# Mutating a nanobody against a Ferrimonas primase/helicase domain

The starting design was a 112-residue nanobody set against the DNA primase/helicase Gp4 N-terminal Bacteriophage T7-like domain-containing protein from Ferrimonas, possibly just one domain of it. Every structure and outcome here was computed, and none was measured in an assay.

Target sequence: MRLQKIKAAANGNWCSIYAHLAIDVPKRGKQGPCPLCGGVDRFHYDDLEGRGTWHCRKCDGQQAGDGFSLVASYYGVSFNGSLELVARAIGMEE

Starting nanobody: EVQLVESGGGLVQAGGSLRLSCVASGIGASLDFVAWYRQPPGNERDWVATIRGSRTVYADSVKGRFTVSRDNAKNTLYLQMNSLEPEDTATYYCWDNNRKIWGQGTLVTVSS

Backbone model:
């Protein structure tokens, strides 16, 4: 399974992917609770270019990234682990 | 200060099973966001499985064969490993993601 195929299939689908992976994010464009650190109104999900992008003002580690980075941080996994979880969420298991 | 101690590793034949334990001790110890990793000889640590809250997720390489469970009363994380393969040979580590601490590791060797 290729990285490019997973990225393409995930693009524009991050709301559904997060829901499948039980990652609670605020509505796109709104601030709300951070799924990573638990902070109130510190997290923003803007989904730039369909990439699932996010920012948290308070997190001690990574404070921003794309959808794969959120999944990786949420479950404490490597980038490859995030690829596996996302592929599973969009039905591209192998 | 919280400490993680793994145990249960050993030598097992392919197709066999082992159960690993990770005991968390110290003031404030909890198992809210914990994981198993493994480091095969001469390689980097690879993710195996995570428990976060009530949700458990597994790496593709172990899904269906390994089961993670938690006993909060004992502050113990378990890894039940079934259908072991030689490729599962590694030092297995417990990881506390909230505190960014590792256990010392327990060696699992799977012979063919």
């Amino acid at each position: 399974m290729r990285l490019q195929k997973i990225k393409a299939a995930a693009n524009g689908n991050w709301c559904s992917i997060y829901a499948h992976l039980a990652i609670d994010v605020p509505k796109r464009g709104k601030q709300g609770p951070c799924p990573l650190c638990g902070g109130v109104d510190r997290f923003h999900y803007d989904d730039l270019e369909g990439r699932g992008t996010w920012h948290c003002r308070k997190c001690d580690g990574q404070q921003a990234g794309d959808g794969f980075s959120l999944v990786a941080s949420y479950y404490g996994v490597s980038f490859n682990g995030s690829l596996e979880l996302v592929a599973r969420a969009i039905g591209m298991e192998e | 200060e919280v400490q993680l101690v793994e145990s249960g590793g050993g030598l097992v034949q392919a197709g066999g099973s082992l159960r690993l334990s990770c005991v968390a001790s110290g003031i404030g110890a909890s198992l809210d966001f914990v994981a198993w990793y493994r480091q095969p000889p001469g390689n980097e640590r690879d993710w195996v499985a995570t428990i976060r809250g009530s949700r458990t997720v597994y790496a593709d390489s172990v899904k269906g064969r390994f089961t993670v469970s938690r006993d909060n009363a004992k502050n113990t994380l378990y890894l039940q490993m079934n259908s072991l393969e030689p490729e599962d040979t590694a030092t297995y580590y417990c990881w506390d993601n909230n505190r960014k601490i590792w256990g010392q590791g327990t060696l699992v060797t799977v012979s063919s």

Numbering runs sequentially along each chain, without an antibody numbering scheme. The nanobody lay across the target's helix end at Y74 and Y75, the loop through G76 and V77, and the following helix bearing G81, E84, L85 and R88. Binder F33 in CDR1 and T50, R52, R55, V57 and Y58 in CDR2 met this surface, as did framework residues Y37, W47, D60 and K63.

Each candidate was made from the best design so far and compared with it. Mutations always refer to the binder.

## R55F

R55F came out behind in the prediction. In CDR2, the arginine had rested against target A22 and hydrogen-bonded to target Y75. Phenylalanine cannot make that bond, a possible reason why the candidate could not be placed reliably.

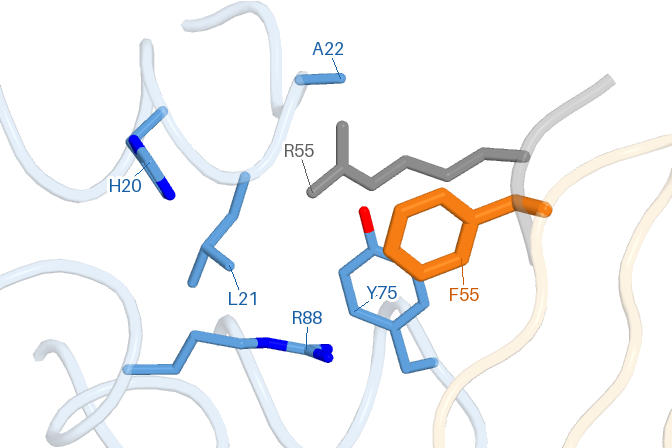
R55F near target A22 and Y75, with the old side chain gray, the new one orange and target residues blue. Only one of the repeated predictions is pictured each time, with dashes for its possible hydrogen bonds; only those that persist from model to model count as bonds in the text.

## R52L+R55K

With R52L+R55K, the modelled interface deteriorated. Binder R52 had leaned on target Y74 and hydrogen-bonded to the backbone of target P35 and Y74. Leucine has no side-chain donor, and lysine at 55 is shorter than arginine. The binding position became uncertain, and either mutation could have contributed.

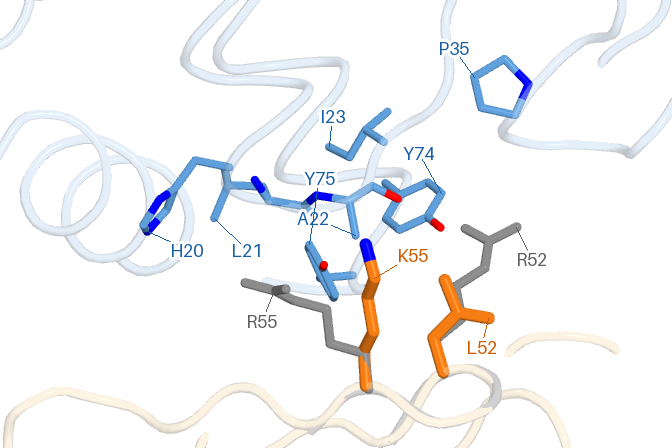
R52L+R55K laid onto the earlier pose, near target A22, P35, Y74 and Y75.

## Y58W

Y58W left the prediction about level and was not kept. Both residues hydrogen-bonded to target R88 through their own backbone, which probably explains why a larger ring mattered so little.

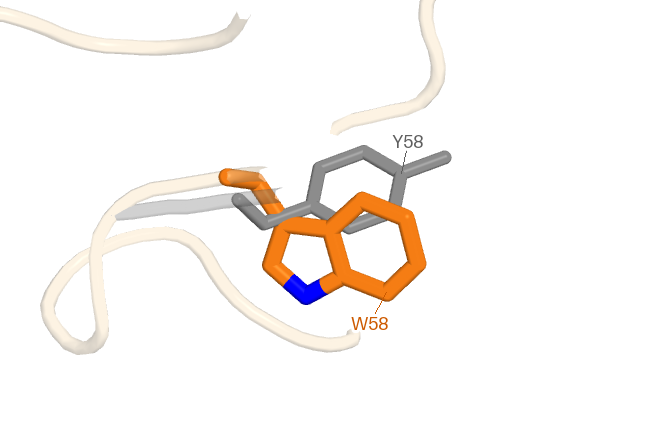
Y58W, with no target residue close enough to be drawn.

## R52D+R55K

The R52D+R55K candidate fell behind in the prediction, with no dependable placement. Aspartate is short and negative, a poor substitute for an arginine donating hydrogen bonds to the backbone of target P35 and Y74. Its effect could not be separated from that of K55.

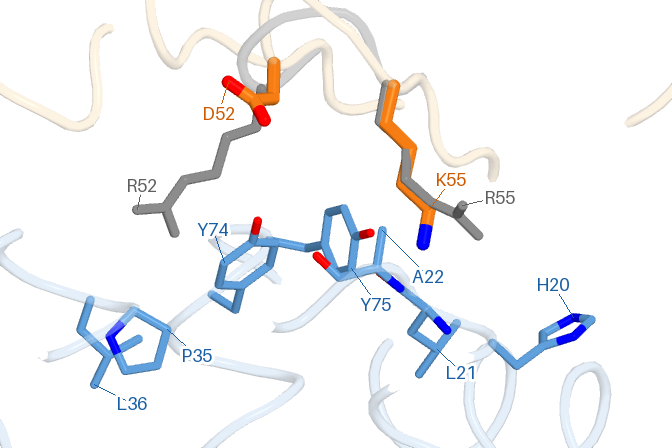
R52D+R55K laid onto the earlier pose, near target A22, P35, Y74 and Y75.

## R52L

The modelled interface also deteriorated with R52L alone, and the pose was again uncertain. Leucine was therefore harmful without any change at 55. A nonpolar side chain apparently could not replace a long, positive one beside the backbone of target Y74.

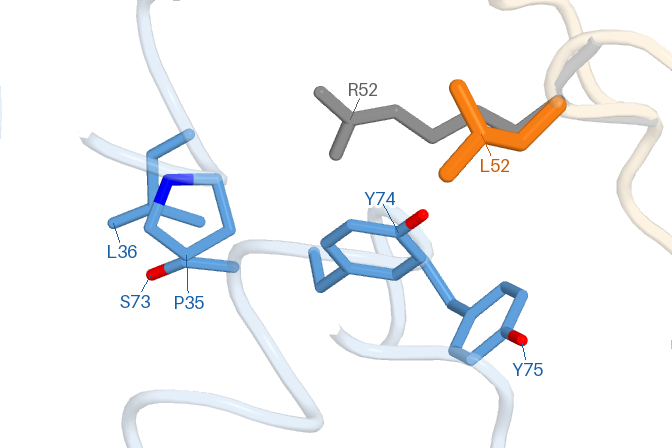
R52L laid onto the earlier pose, near target P35 and Y74.

## T50Y+Y58N

T50Y+Y58N came out behind in the prediction and gave no trustworthy pose. Binder T50 had hydrogen-bonded to the backbone of target Y75, where tyrosine may be too bulky. Asparagine could in principle keep the backbone bond from 58 to target R88, but neither mutation was tested alone.

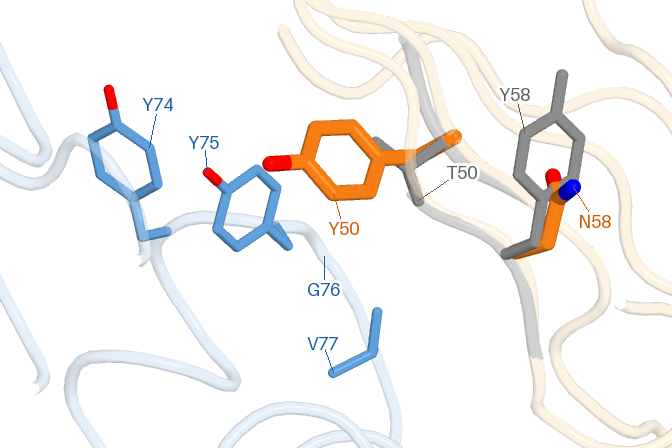
T50Y+Y58N laid onto the earlier pose, near target Y75, G76 and V77.

## R55M

Under R55M, the modelled interface deteriorated and its geometry was unresolved. Methionine is long and flexible but lacks arginine's charge and hydrogen-bond donors. Together with R55F, this suggested that nonpolar contact was not enough beside target A22 and Y75.

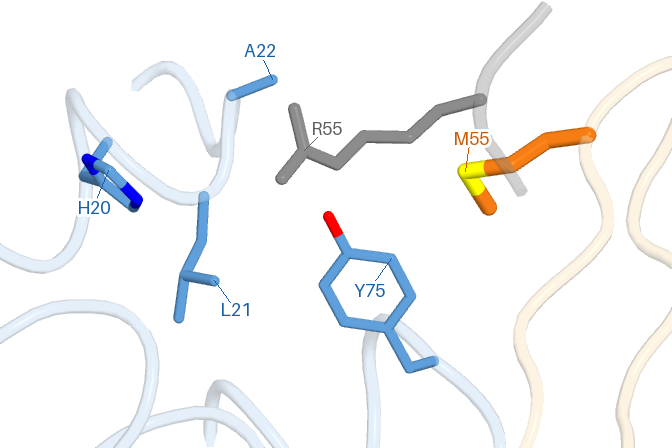
R55M near target L21, A22 and Y75.

## R52L+R55I

R52L+R55I finished behind in the prediction, without a credible placement. It removed the side chains that had hydrogen-bonded to target P35, Y74 and Y75. Since R52L was harmful by itself, little could be concluded about isoleucine.

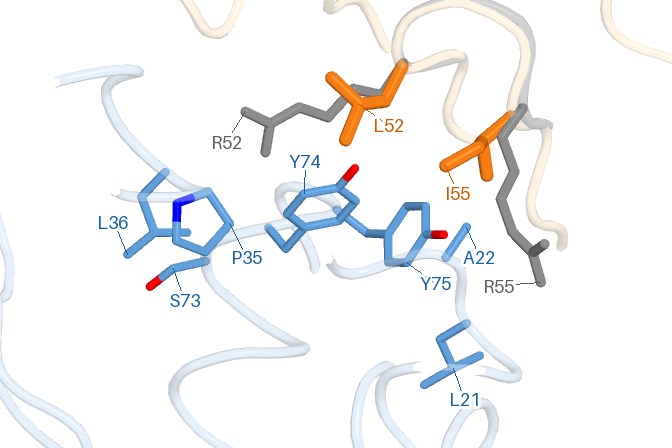
R52L+R55I laid onto the earlier pose, near target A22, P35, Y74 and Y75.

## F33Y

F33Y made the modelled interface deteriorate. The phenylalanine had lain against target Y74, Y75 and G76, whereas the tyrosine candidate found no convincing pose. There may have been no room for the added hydroxyl. The starting design remained the best design so far.

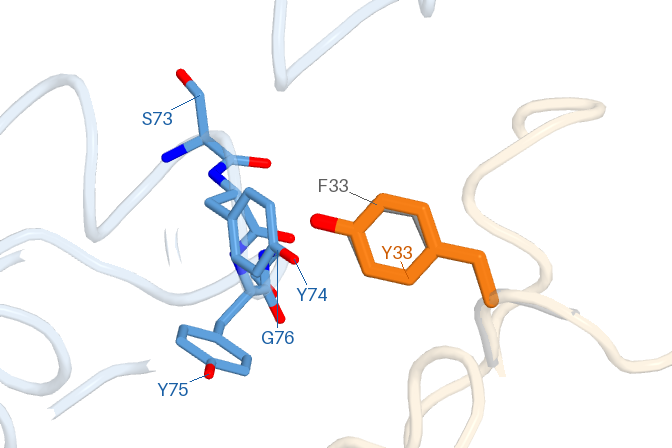
F33Y laid onto the earlier pose, near target Y74, Y75 and G76.

## R52K+T56I

R52K+T56I came out ahead in the prediction and became the best design so far. Lysine kept the positive charge, the contact with target Y74 and the hydrogen bond to its backbone, but lost the bond to target P35. Position 56 in CDR2 made no lasting target contact before or after. These contacts did not explain the gain, and neither mutation could be credited alone.

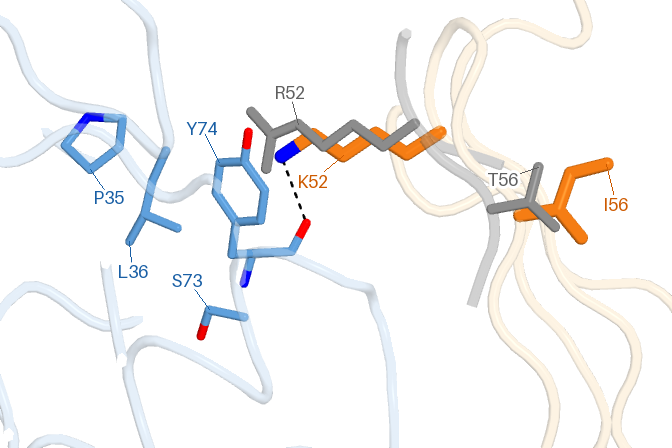
R52K+T56I near target P35 and Y74.

## V57L

With V57L, the modelled interface improved greatly, and the mutation was carried forward. Leucine touched target Y75 and L85 as valine had, but its extra carbon may have filled that hydrophobic patch better. Binder D46, in the framework, also gained hydrogen bonds to target S78 and N80, hinting that the nanobody had settled a little differently.

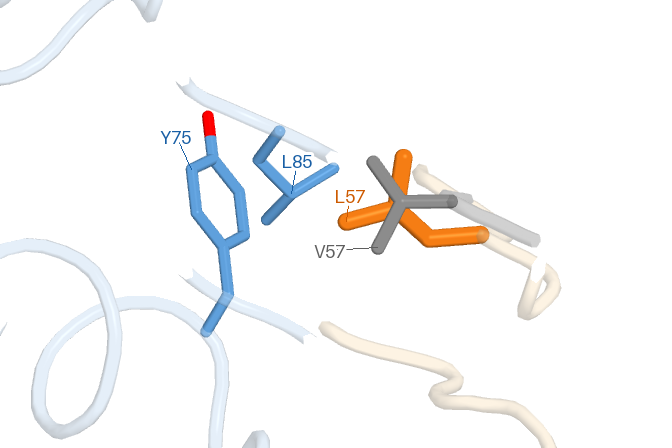
V57L near target Y75 and L85.

## F33N

F33N moved ahead in the prediction and joined the best design so far. The ring's contacts with target Y74, Y75 and G76 gave way to a hydrogen bond from asparagine to the Y74 backbone. Binder K52 lost its own bond to that backbone but gained contact with target Y75, as did binder T50, while binder Y37 came against target G76. A smaller polar residue may have let its neighbours sit closer.

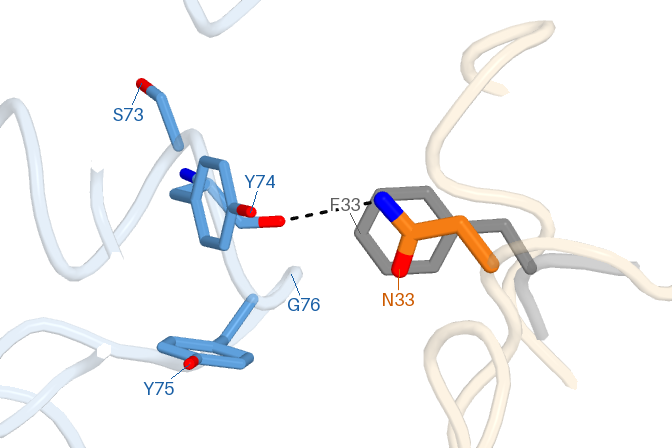
F33N near target Y74, Y75 and G76.

## N33M+K52W

For N33M+K52W, the modelled interface deteriorated sharply and no pose was reliable. Methionine could not reproduce the asparagine's bond to the backbone of target Y74. Tryptophan put a rigid, uncharged ring where lysine had lain along target Y74 and Y75. Either could have been responsible.

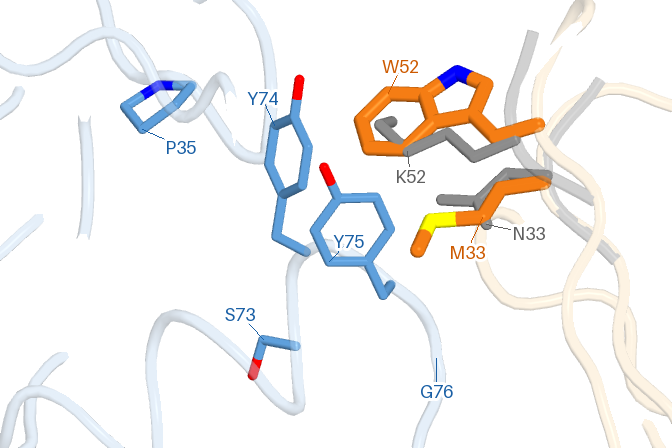
N33M+K52W laid onto the earlier pose, near target Y74, Y75 and G76.

## T50M+K52Y

T50M+K52Y came out far behind in the prediction, its placement uncertain. The pair removed the hydroxyl suited to bonding with the backbone of target Y75, along with the flexible, charged chain beside target Y74 and Y75. The separate cost of tyrosine was unknown.

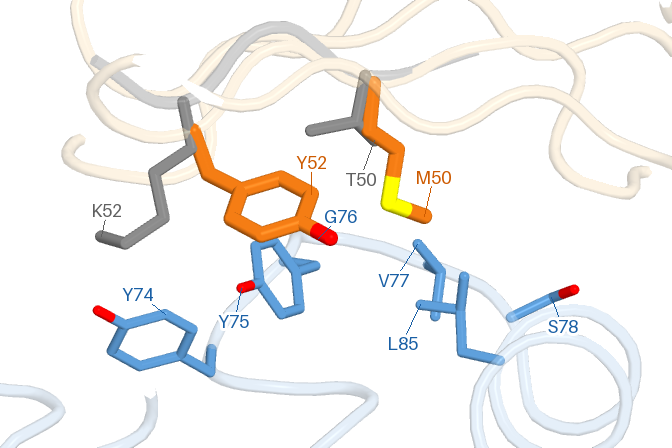
T50M+K52Y laid onto the earlier pose, near target Y74, Y75 and G76.

## T50M

T50M alone also made the modelled interface deteriorate greatly. Methionine still touched target Y75 but lost threonine's hydrogen bond to its backbone, and binder N33 lost its bond to target Y74. The site seemed to need a small polar residue, with a longer one disturbing its neighbours.

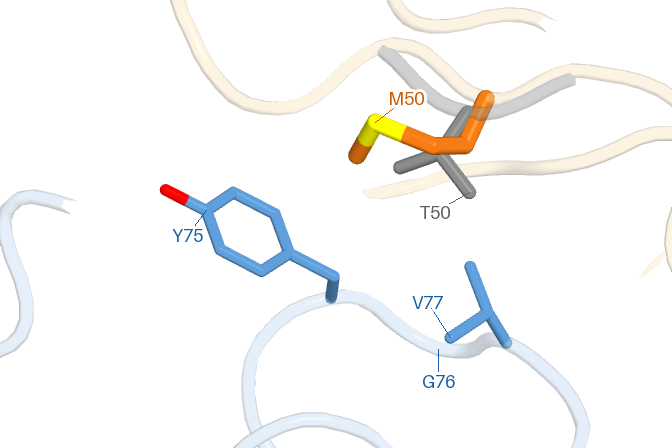
T50M near target Y75, G76 and V77.

## N97D

N97D dropped far behind in the prediction. In the best design so far, this CDR3 asparagine hydrogen-bonded to the backbone of target S73 and rested on target G76. Aspartate only grazed target S73, Y74 and G76. It lacks the amide donor, and its charge may be unwelcome near the carbonyls at a helix end.

Binder K52 regained its bond to the target Y74 backbone, but binder N33 lost its own. Binder Y37 also lost its close fit against target G76, and binder D46 its bond to target N80.

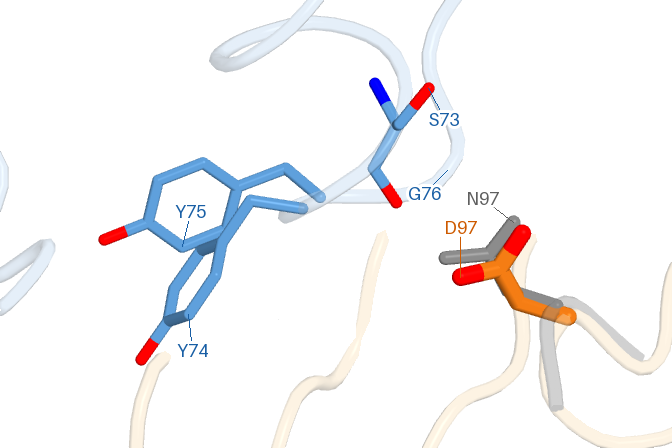
N97D near target S73, Y74 and G76.

## N33Y

The modelled interface deteriorated markedly with N33Y, leaving no well-defined pose. Tyrosine had now fared badly in place of both phenylalanine and asparagine. It was probably too long to bond to the backbone of target Y74 as asparagine did.

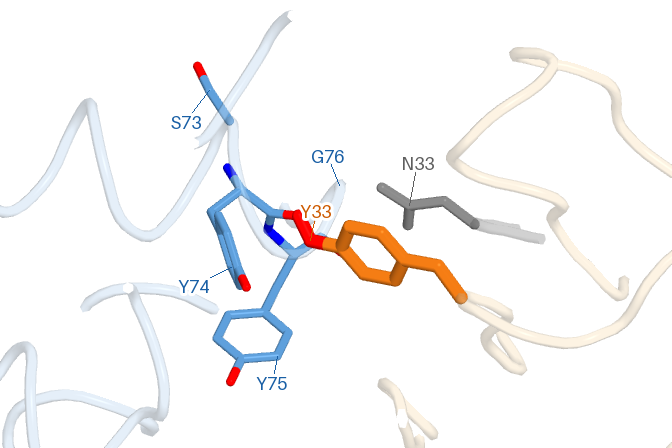
N33Y laid onto the earlier pose, near target Y74, Y75 and G76.

## Y58F

Y58F made essentially no difference to the prediction and was not kept. The hydrogen bond from the binder backbone to target R88 survived, as it had with tryptophan, so the tyrosine hydroxyl appeared dispensable.

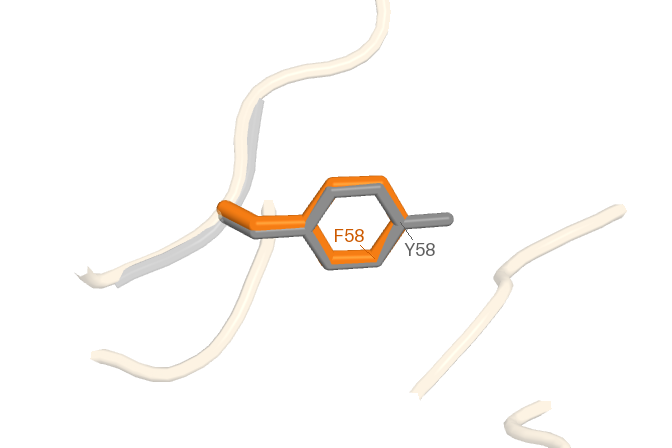
Y58F, with no target residue close enough to be drawn.

## The final design

The best design overall carried F33N+R52K+T56I+V57L. It came out far ahead of the start in the prediction, and its interface was modelled with confidence.

Final nanobody: EVQLVESGGGLVQAGGSLRLSCVASGIGASLDNVAWYRQPPGNERDWVATIKGSRILYADSVKGRFTVSRDNAKNTLYLQMNSLEPEDTATYYCWDNNRKIWGQGTLVTVSS

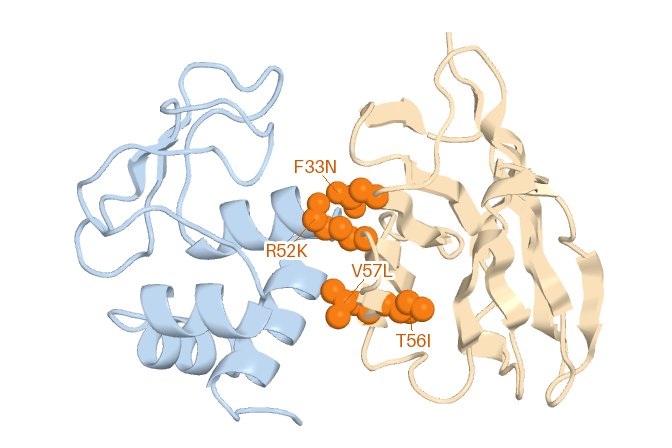
The whole final complex, with the target pale blue, the binder pale orange and side chains that differ from the start as orange spheres.

## What this target wants from a binder

The predictions favored compact polar side chains along the exposed backbone of target S73 to Y75: asparagine at binder 33 and 97, and threonine at 50. They favored long, positive residues beside the target tyrosines, with lysine at 52 and arginine at 55, although neither retained a hydrogen bond there in the final model. Leucine at 57 suited the hydrophobic patch of target Y75 and L85, and the largest predicted gain came from that mutation.

Position 58 worked through its backbone and accepted each aromatic residue tried. The framework supplied further contacts that no mutation tested: binder Y37 along target G76 to S78, D46 at target S78 and N80, W47 against target V77 and G81, and D60 in a salt bridge with target R88. Binder D60 and K63 also remained near like charges, target E84 and R88 respectively.

The predictions argued against tyrosine at 33, methionine at 50, leucine at 52, phenylalanine or methionine at 55, and aspartate at 97.